Engineering a Minibinder Against a MEKHLA Domain-Containing Protein

The target was a MEKHLA domain-containing protein from Pseudomonadota.

Target sequence: MADPVPAQYFEEETAARIALIADSFERLLRRPLVPHGEDMVTALWEAPCAIVAHGIEADPVFFFGNRVALAAFECDAAGFTTMPSRLSAEEMLRDERQSLLDRVTRDDFINDYGGMRVSATGRRFRIDDAVVWNLIDAQGARHGQAATFTV

Starting minibinder: MSEEEIDRRIERAMEKLAEELGVDEEILEELEEDPEFVDLFRSFARKARELLKLGVSEEELSKGFRWLFRGSVRLLRYRRGGEEYEYPPI

Backbone model:
């Protein structure tokens, strides 16, 4: 592969968080995000769709962006994982944002999400029909939020 | 490294980028004084130190800093337009 998995994604704690991306998707949406295999980090990295995720801190920072996502945002994993997720997108009307939050809180996922994103070079691009889901472990604890979309 | 020393390094980097990108002095001053942005850039500095230990280059981190700076300028400009807009959840 021309673009190997960034070494930072194989750190034990990070790899566990990344695996939860796929596990939560499958539980919530009742279909696999990526084919089952030996190495979930590699499978998510190589997926043909963009996949991103952030944590639960007050101003969430991305902890994962796969190869497709990094190309769309025109950045590398190091830069992407220093970025608060809110700064990768354009603002939206307050009422529209609250409606989305209500739906995600109620259902733990939405599948018609979209909007304008801003890359590391300032380039604007649109995502449509994105799926957003909460990262929920087997004990019901929340660990963040993820999204997948085509670019 | 003390928080004061970190703040000074951040301020110098922002000043350089402001000149390069043509960002007004008024905007730059607000970024340097607003606690939200001060905390944002300090958080970047802490994460950057972790990534350096993992072998990430200073050049790569400099690109991340540039992105953070541009995003912060954009956010500040939107705030001047009122409270009717907010960032999306992801």
């Amino acid at each position: 592969m021309a673009d190997p998995v960034p070494a930072q994604y194989f750190e034990e704690e990070t790899a566990a968080r990344i695996a939860l991306i796929a596990d939560s998707f499958e539980r919530l949406l009742r279909r696999p995000l990526v084919p089952h295999g030996e190495d979930m980090v590699t499978a998510l990295w190589e997926a043909p769709c963009a996949i991103v995720a952030h944590g639960i801190e007050a101003d969430p920072v991305f902890f994962f962006g796969n190869r497709v996502a990094l190309a769309a945002f025109e950045c590398d994993a190091a830069g992407f994982t220093t970025m608060p997720s809110r700064l990768s997108a354009e603002e939206m009307l307050r009422d529209e944002r609250q409606s989305l939050l209500d739906r995600v809180t109620r259902d733990d996922f939405i599948n018609d999400y979209g909007g304008m994103r801003v890359s590391a070079t300032g380039r604007r691009f649109r995502i449509d029909d994105a799926v957003v889901w909460n990262l929920i472990d087997a004990q019901g604890a929340r660990h963040g939020q993820a999204a997948t979309f085509t670019v | 490294m003390s928080e004061e020393e970190i703040d000074r390094r951040i301020e110098r980097a922002m000043e350089k980028l402001a000149e390069e990108l043509g960002v007004d002095e008024e905007i730059l001053e607000e970024l340097e004084e607003d606690p939200e942005f001060v905390d944002l850039f300090r958080s970047f500095a802490r994460k950057a130190r972790e990534l350096l230990k993992l072998g990430v280059s200073e050049e790569e981190l400099s690109k991340g800093f540039r992105w953070l700076f541009r995003g912060s300028v954009r956010l500040l400009r939107y705030r001047r337009g009122g409270e009717e807009y907010e960032y999306p959840p992801i």

All structures and effects described here, whether gains, losses or ties, were estimated by computation rather than measured.

Candidate 1. The binder mutations E60→R and E84→D left predicted affinity essentially unchanged. In helix 4, R60 replaced a like-charge encounter with target D76 by a salt bridge. In the C-terminal loop, D84 kept a backbone hydrogen bond to target R94 and added a salt bridge. Despite the better charge pairing, the starting design remained the template.

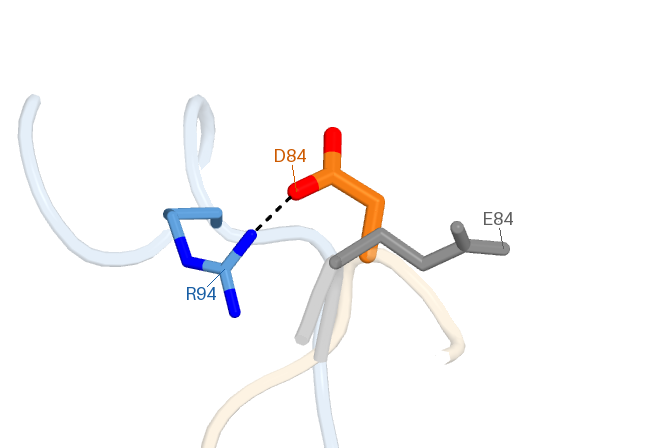
E84→D beside target R94, with the old side chain gray, the new one orange and target residues blue. Only one of the repeated predictions is pictured each time, with dashes for its possible hydrogen bonds; the description keeps to bonds found in a majority of the models.

Candidate 2. The predicted effect of E84→M with E86→Q was neutral. Both loop positions retained their backbone hydrogen bonds, to target R94 and M92 respectively, but Q86 gave up salt bridges to target R94 and R97. This suggested that the backbone mattered more here than the charges. Neither mutation was kept.

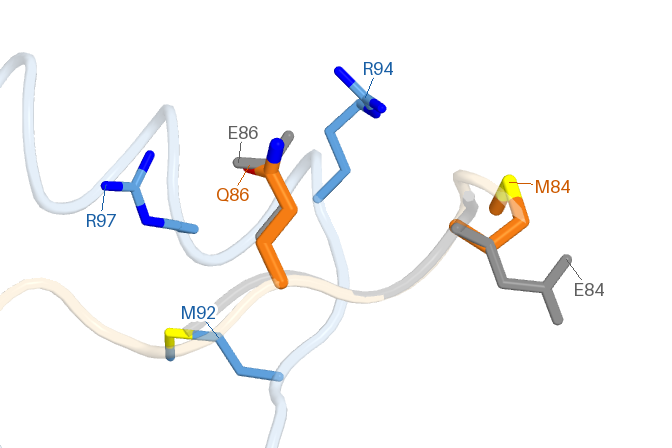
E86→Q and E84→M with target M92, R94 and R97.

Candidate 3. E36→A made little difference to predicted affinity and was not adopted. This helix 3 position lost its salt bridge to target R86, along with any steady contact, so the ion pair appeared dispensable.

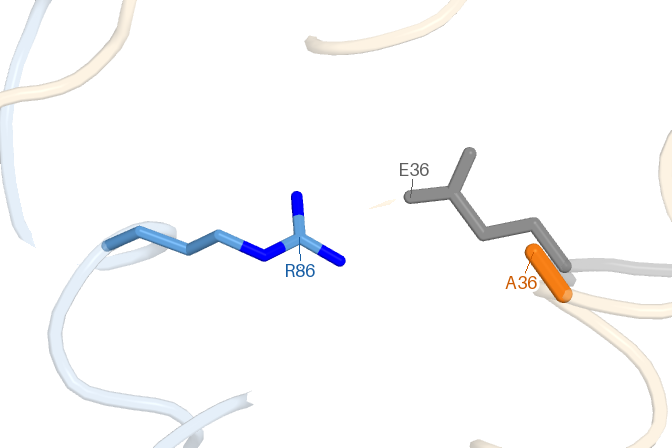
E36→A with target R86.

Candidate 4. With E60→Y, predicted affinity was lower. The glutamate had rested against target D76, but the tyrosine variant could not be placed reliably, so contacts offered no explanation. The template stood.

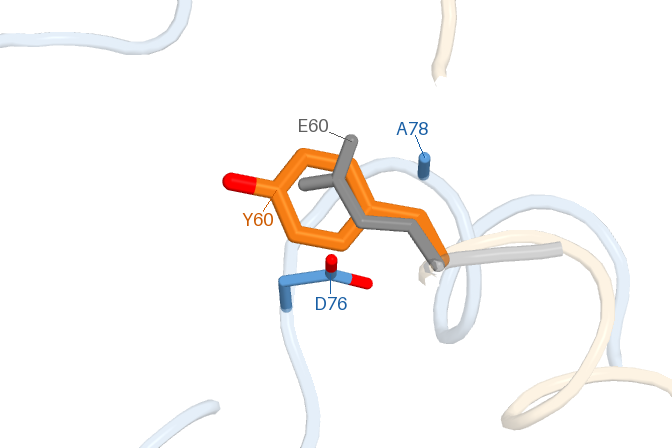
E60→Y with target D76 and A78.

Candidate 5. P89→F had a positive predicted effect. Near the binder's C-terminus, proline had touched target L100, L101 and Y113. Phenylalanine preserved those contacts and a backbone hydrogen bond to target H54, while also reaching R97, V104 and Q145. The larger ring probably filled this largely hydrophobic site more fully. This candidate became the template.

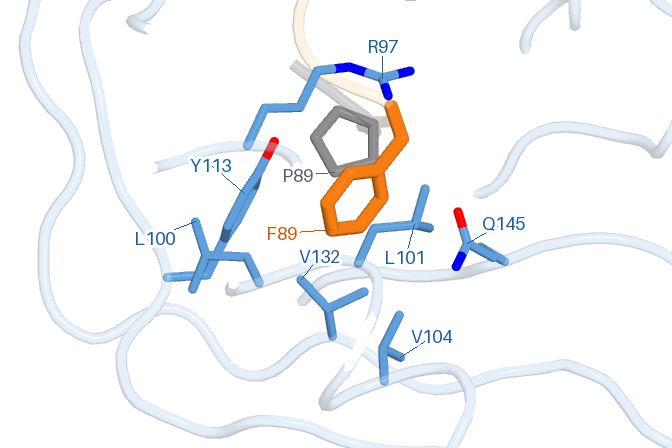
P89→F among target R97, L100, L101, V104, Y113, V132 and Q145.

Candidate 6. L68→Q gave much lower predicted affinity and was discarded. The helix 4 leucine had been seated against target M83 and P84 in the starting design. A polar amide plausibly suited that nonpolar surface poorly, although the variant's binding geometry was too uncertain to confirm this.

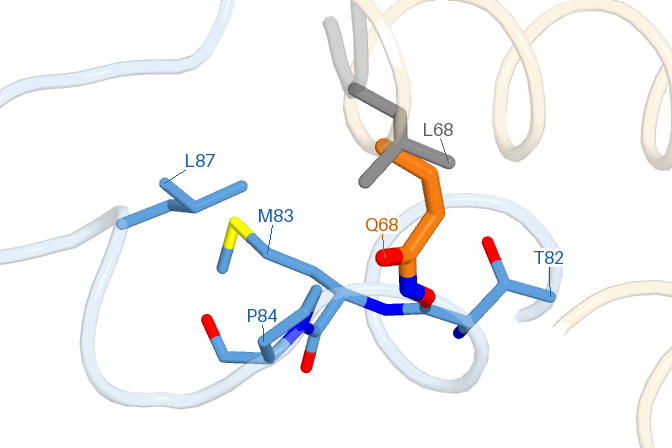
L68→Q with target T82, M83, P84 and L87.

Candidate 7. For L75→W, the predicted effect was negative. Either side chain touched target L87 from helix 4, but contacts shifted elsewhere: binder W67 and R70 gained some, while binder Y87 lost its hydrogen bond to target E91 and its contact with E90. The bulky indole may have disturbed the neighboring fit. Leucine was retained.

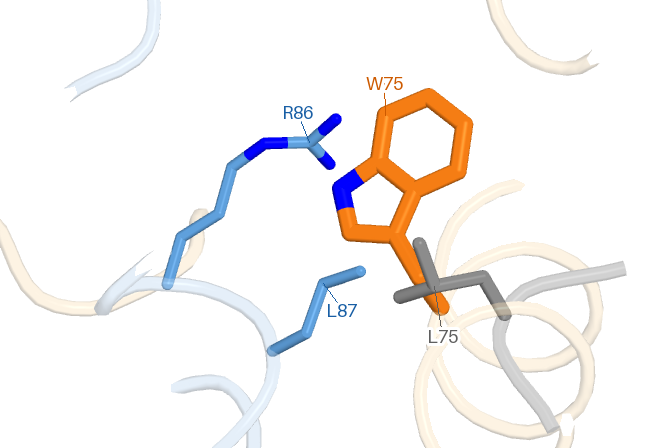
L75→W with target R86 and L87.

Candidate 8. Together, G71→A and Y85→F yielded higher predicted affinity. In helix 4, glycine had only grazed target L87, whereas alanine settled against it, and binder L40 now reached it too. In the loop, F85 reproduced the tyrosine's contacts with target E91 through R94. Alanine's added methyl group and greater helix propensity offered a possible explanation, but the pair alone could not establish it. Both mutations entered the template.

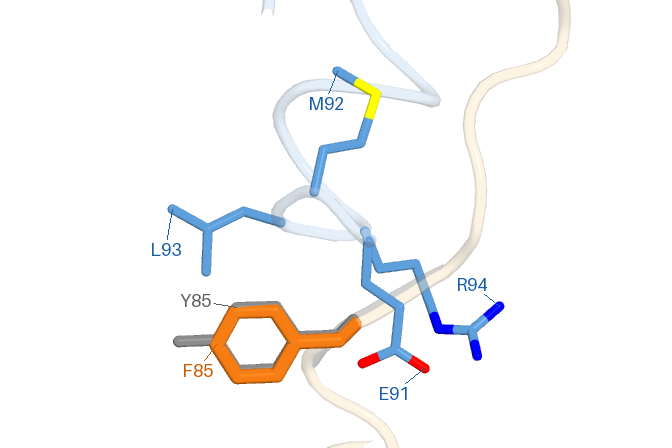
Y85→F with target E91, M92, L93 and R94.

Candidate 9. The reversion F85→Y was neutral in its predicted effect, and the template kept F85. Both rings lay along target E91, M92 and L93, with the same backbone hydrogen bond to R94. The hydroxyl thus seemed unimportant, pointing to G71→A as the source of the preceding gain.

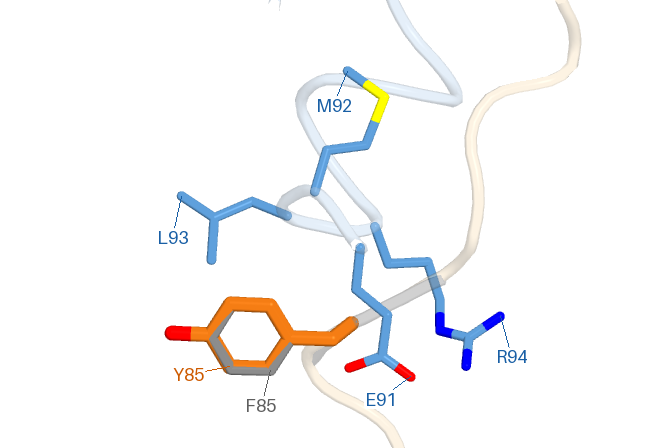
F85→Y with target E91, M92, L93 and R94.

Candidate 10. Predicted affinity was far lower after W67→N and F85→Y. From helix 4, tryptophan had spanned target F73, C75, G79, F80, M83, S119 and A120, whereas asparagine reached only A120. Because F85→Y alone had been neutral and again preserved its contacts, the loss probably came from vacating this broad hydrophobic site. The template was unchanged.

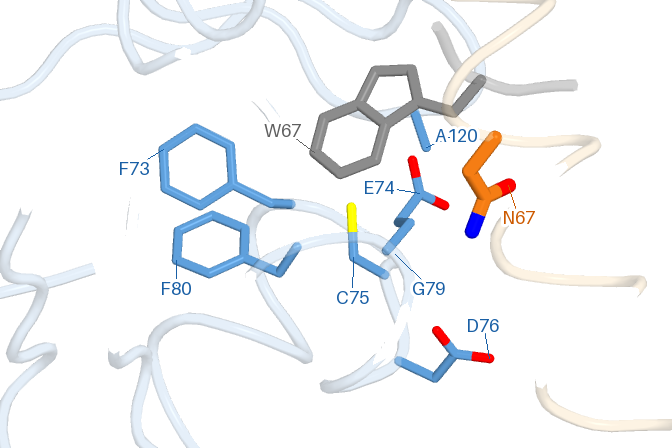
W67→N with target F73, E74, C75, D76, G79, F80 and A120.

Candidate 11. Combining S43→D with R74→Q had a strongly negative predicted effect. In helix 4, arginine had hydrogen-bonded to the backbone of target L87 and leaned against V118; the shorter glutamine lost the bond and scarcely reached V118. In helix 3, D43 lost the serine's marginal contact with target V61. Losing the arginine was the more obvious explanation, but the mutations were not separated. Both were dropped.

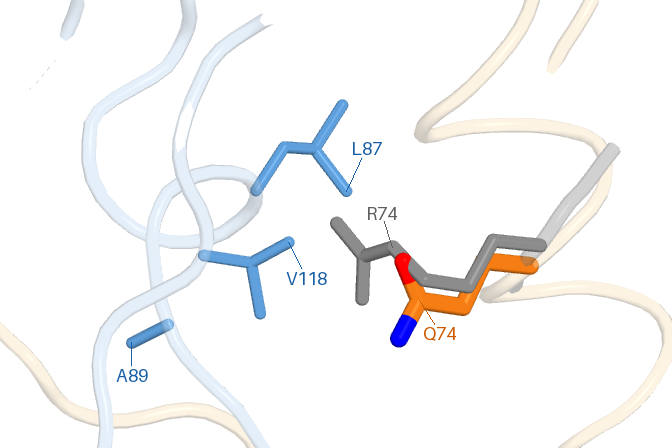
R74→Q with target L87, A89 and V118.

Candidate 12. F85→Y paired with Y87→L gave higher predicted affinity. Position 85 behaved as before, so its earlier neutrality implicated Y87→L. The new loop leucine maintained contact with target R86 and E91 and a backbone hydrogen bond to R97, but lost the tyrosine's contact with E90. These contacts did not explain the gain. The template took on both mutations.

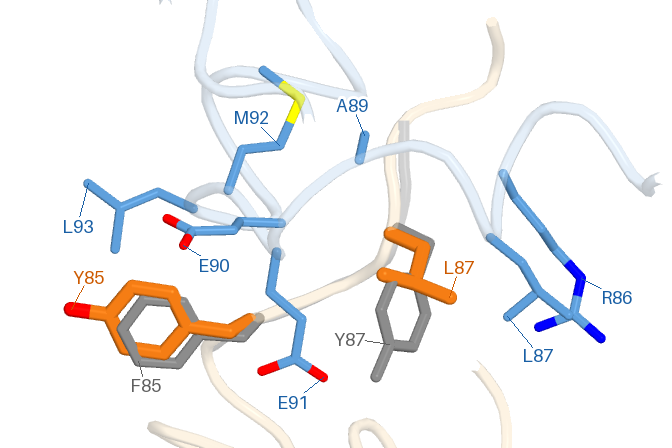
Y87→L and F85→Y with target R86, L87 and A89 through L93.

Candidate 13. The predicted effect of L54→E with E60→K was strongly negative, and neither was carried forward. At helix 3 position 54, an acid replaced leucine against target E11, possibly introducing repulsion. K60 still touched target D76 but formed no salt bridge, and binder Y85 lost its backbone hydrogen bond to target R94. Candidate 1 had tolerated a positive charge at position 60, casting suspicion on E54 without isolating it.

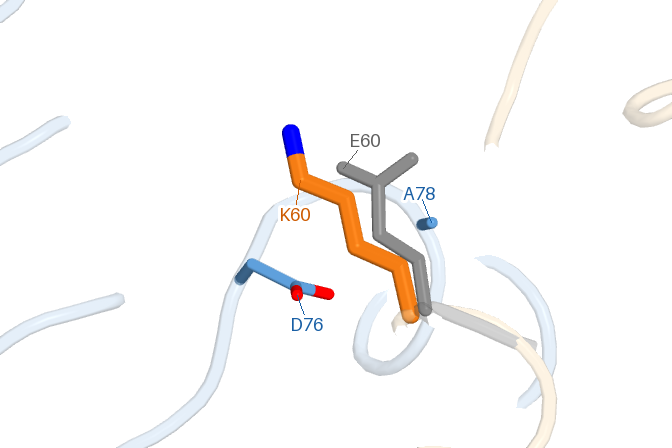
E60→K with target D76 and A78.

Candidate 14. F44→H left predicted affinity about level. The helix 3 histidine lay against target T82, as phenylalanine had, and added a hydrogen bond to it. That bond may merely have offset the cost of shielding a more polar ring from water. The template retained F44.

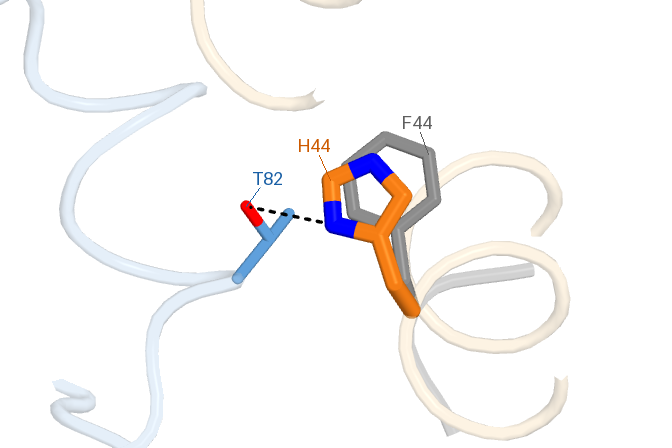
F44→H with target T82.

Candidate 15. R79→H and R80→H together had a neutral predicted effect. In the loop, H79 lost the arginine's salt bridge to target E91, while H80 preserved a backbone hydrogen bond to that residue and made additional contact with it. The changes may have canceled, or both may have mattered little. Neither was adopted.

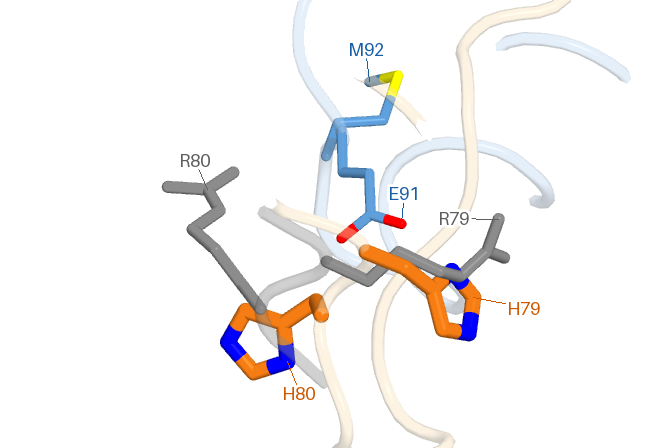
R80→H and R79→H with target E91 and M92.

The best design overall was candidate 12, which differed from the start by G71→A, Y87→L and P89→F. Its predicted affinity was much higher than the starting design's, and its interface was modelled with confidence.

Final sequence: MSEEEIDRRIERAMEKLAEELGVDEEILEELEEDPEFVDLFRSFARKARELLKLGVSEEELSKGFRWLFRASVRLLRYRRGGEEYELPFI

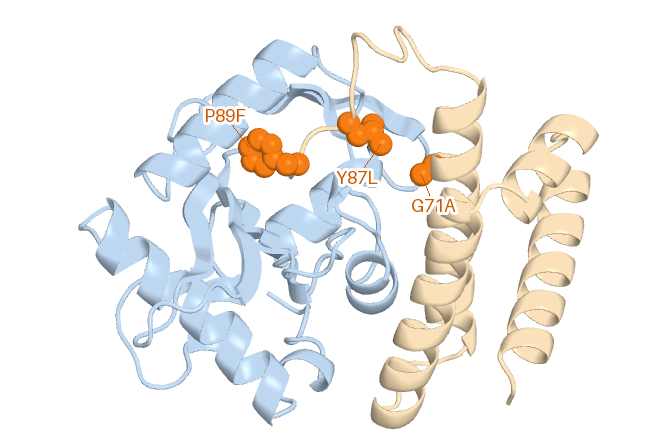
The final complex, with the target pale blue, the binder pale orange and side chains that differ from the start as orange spheres.

For this target, the predictions favored well-fitted nonpolar side chains on binder helix 4: a large aromatic at 67 against target F73, F80 and M83, leucine at 68 against M83, and alanine at 71 and leucine at 75 near target L87. They also appeared to favor arginine at 74, long enough to reach the target backbone. In the binder's C-terminal loop, they favored leucine at 87 and phenylalanine at 89, the latter against target L100, L101 and V104, with either phenylalanine or tyrosine at 85. Backbone hydrogen bonds to target M92 and R94 and extensive contacts from binder I90 completed this part of the interface, though their contributions were not tested directly.

Adding or removing salt bridges brought little predicted change. The predictions argued against polar replacements at binder positions 67 and 68, tryptophan at 75 and tyrosine at 60. Less certainly, since these mutations came in pairs, they discouraged shortening binder R74 or placing an acid at 54 beside target E11.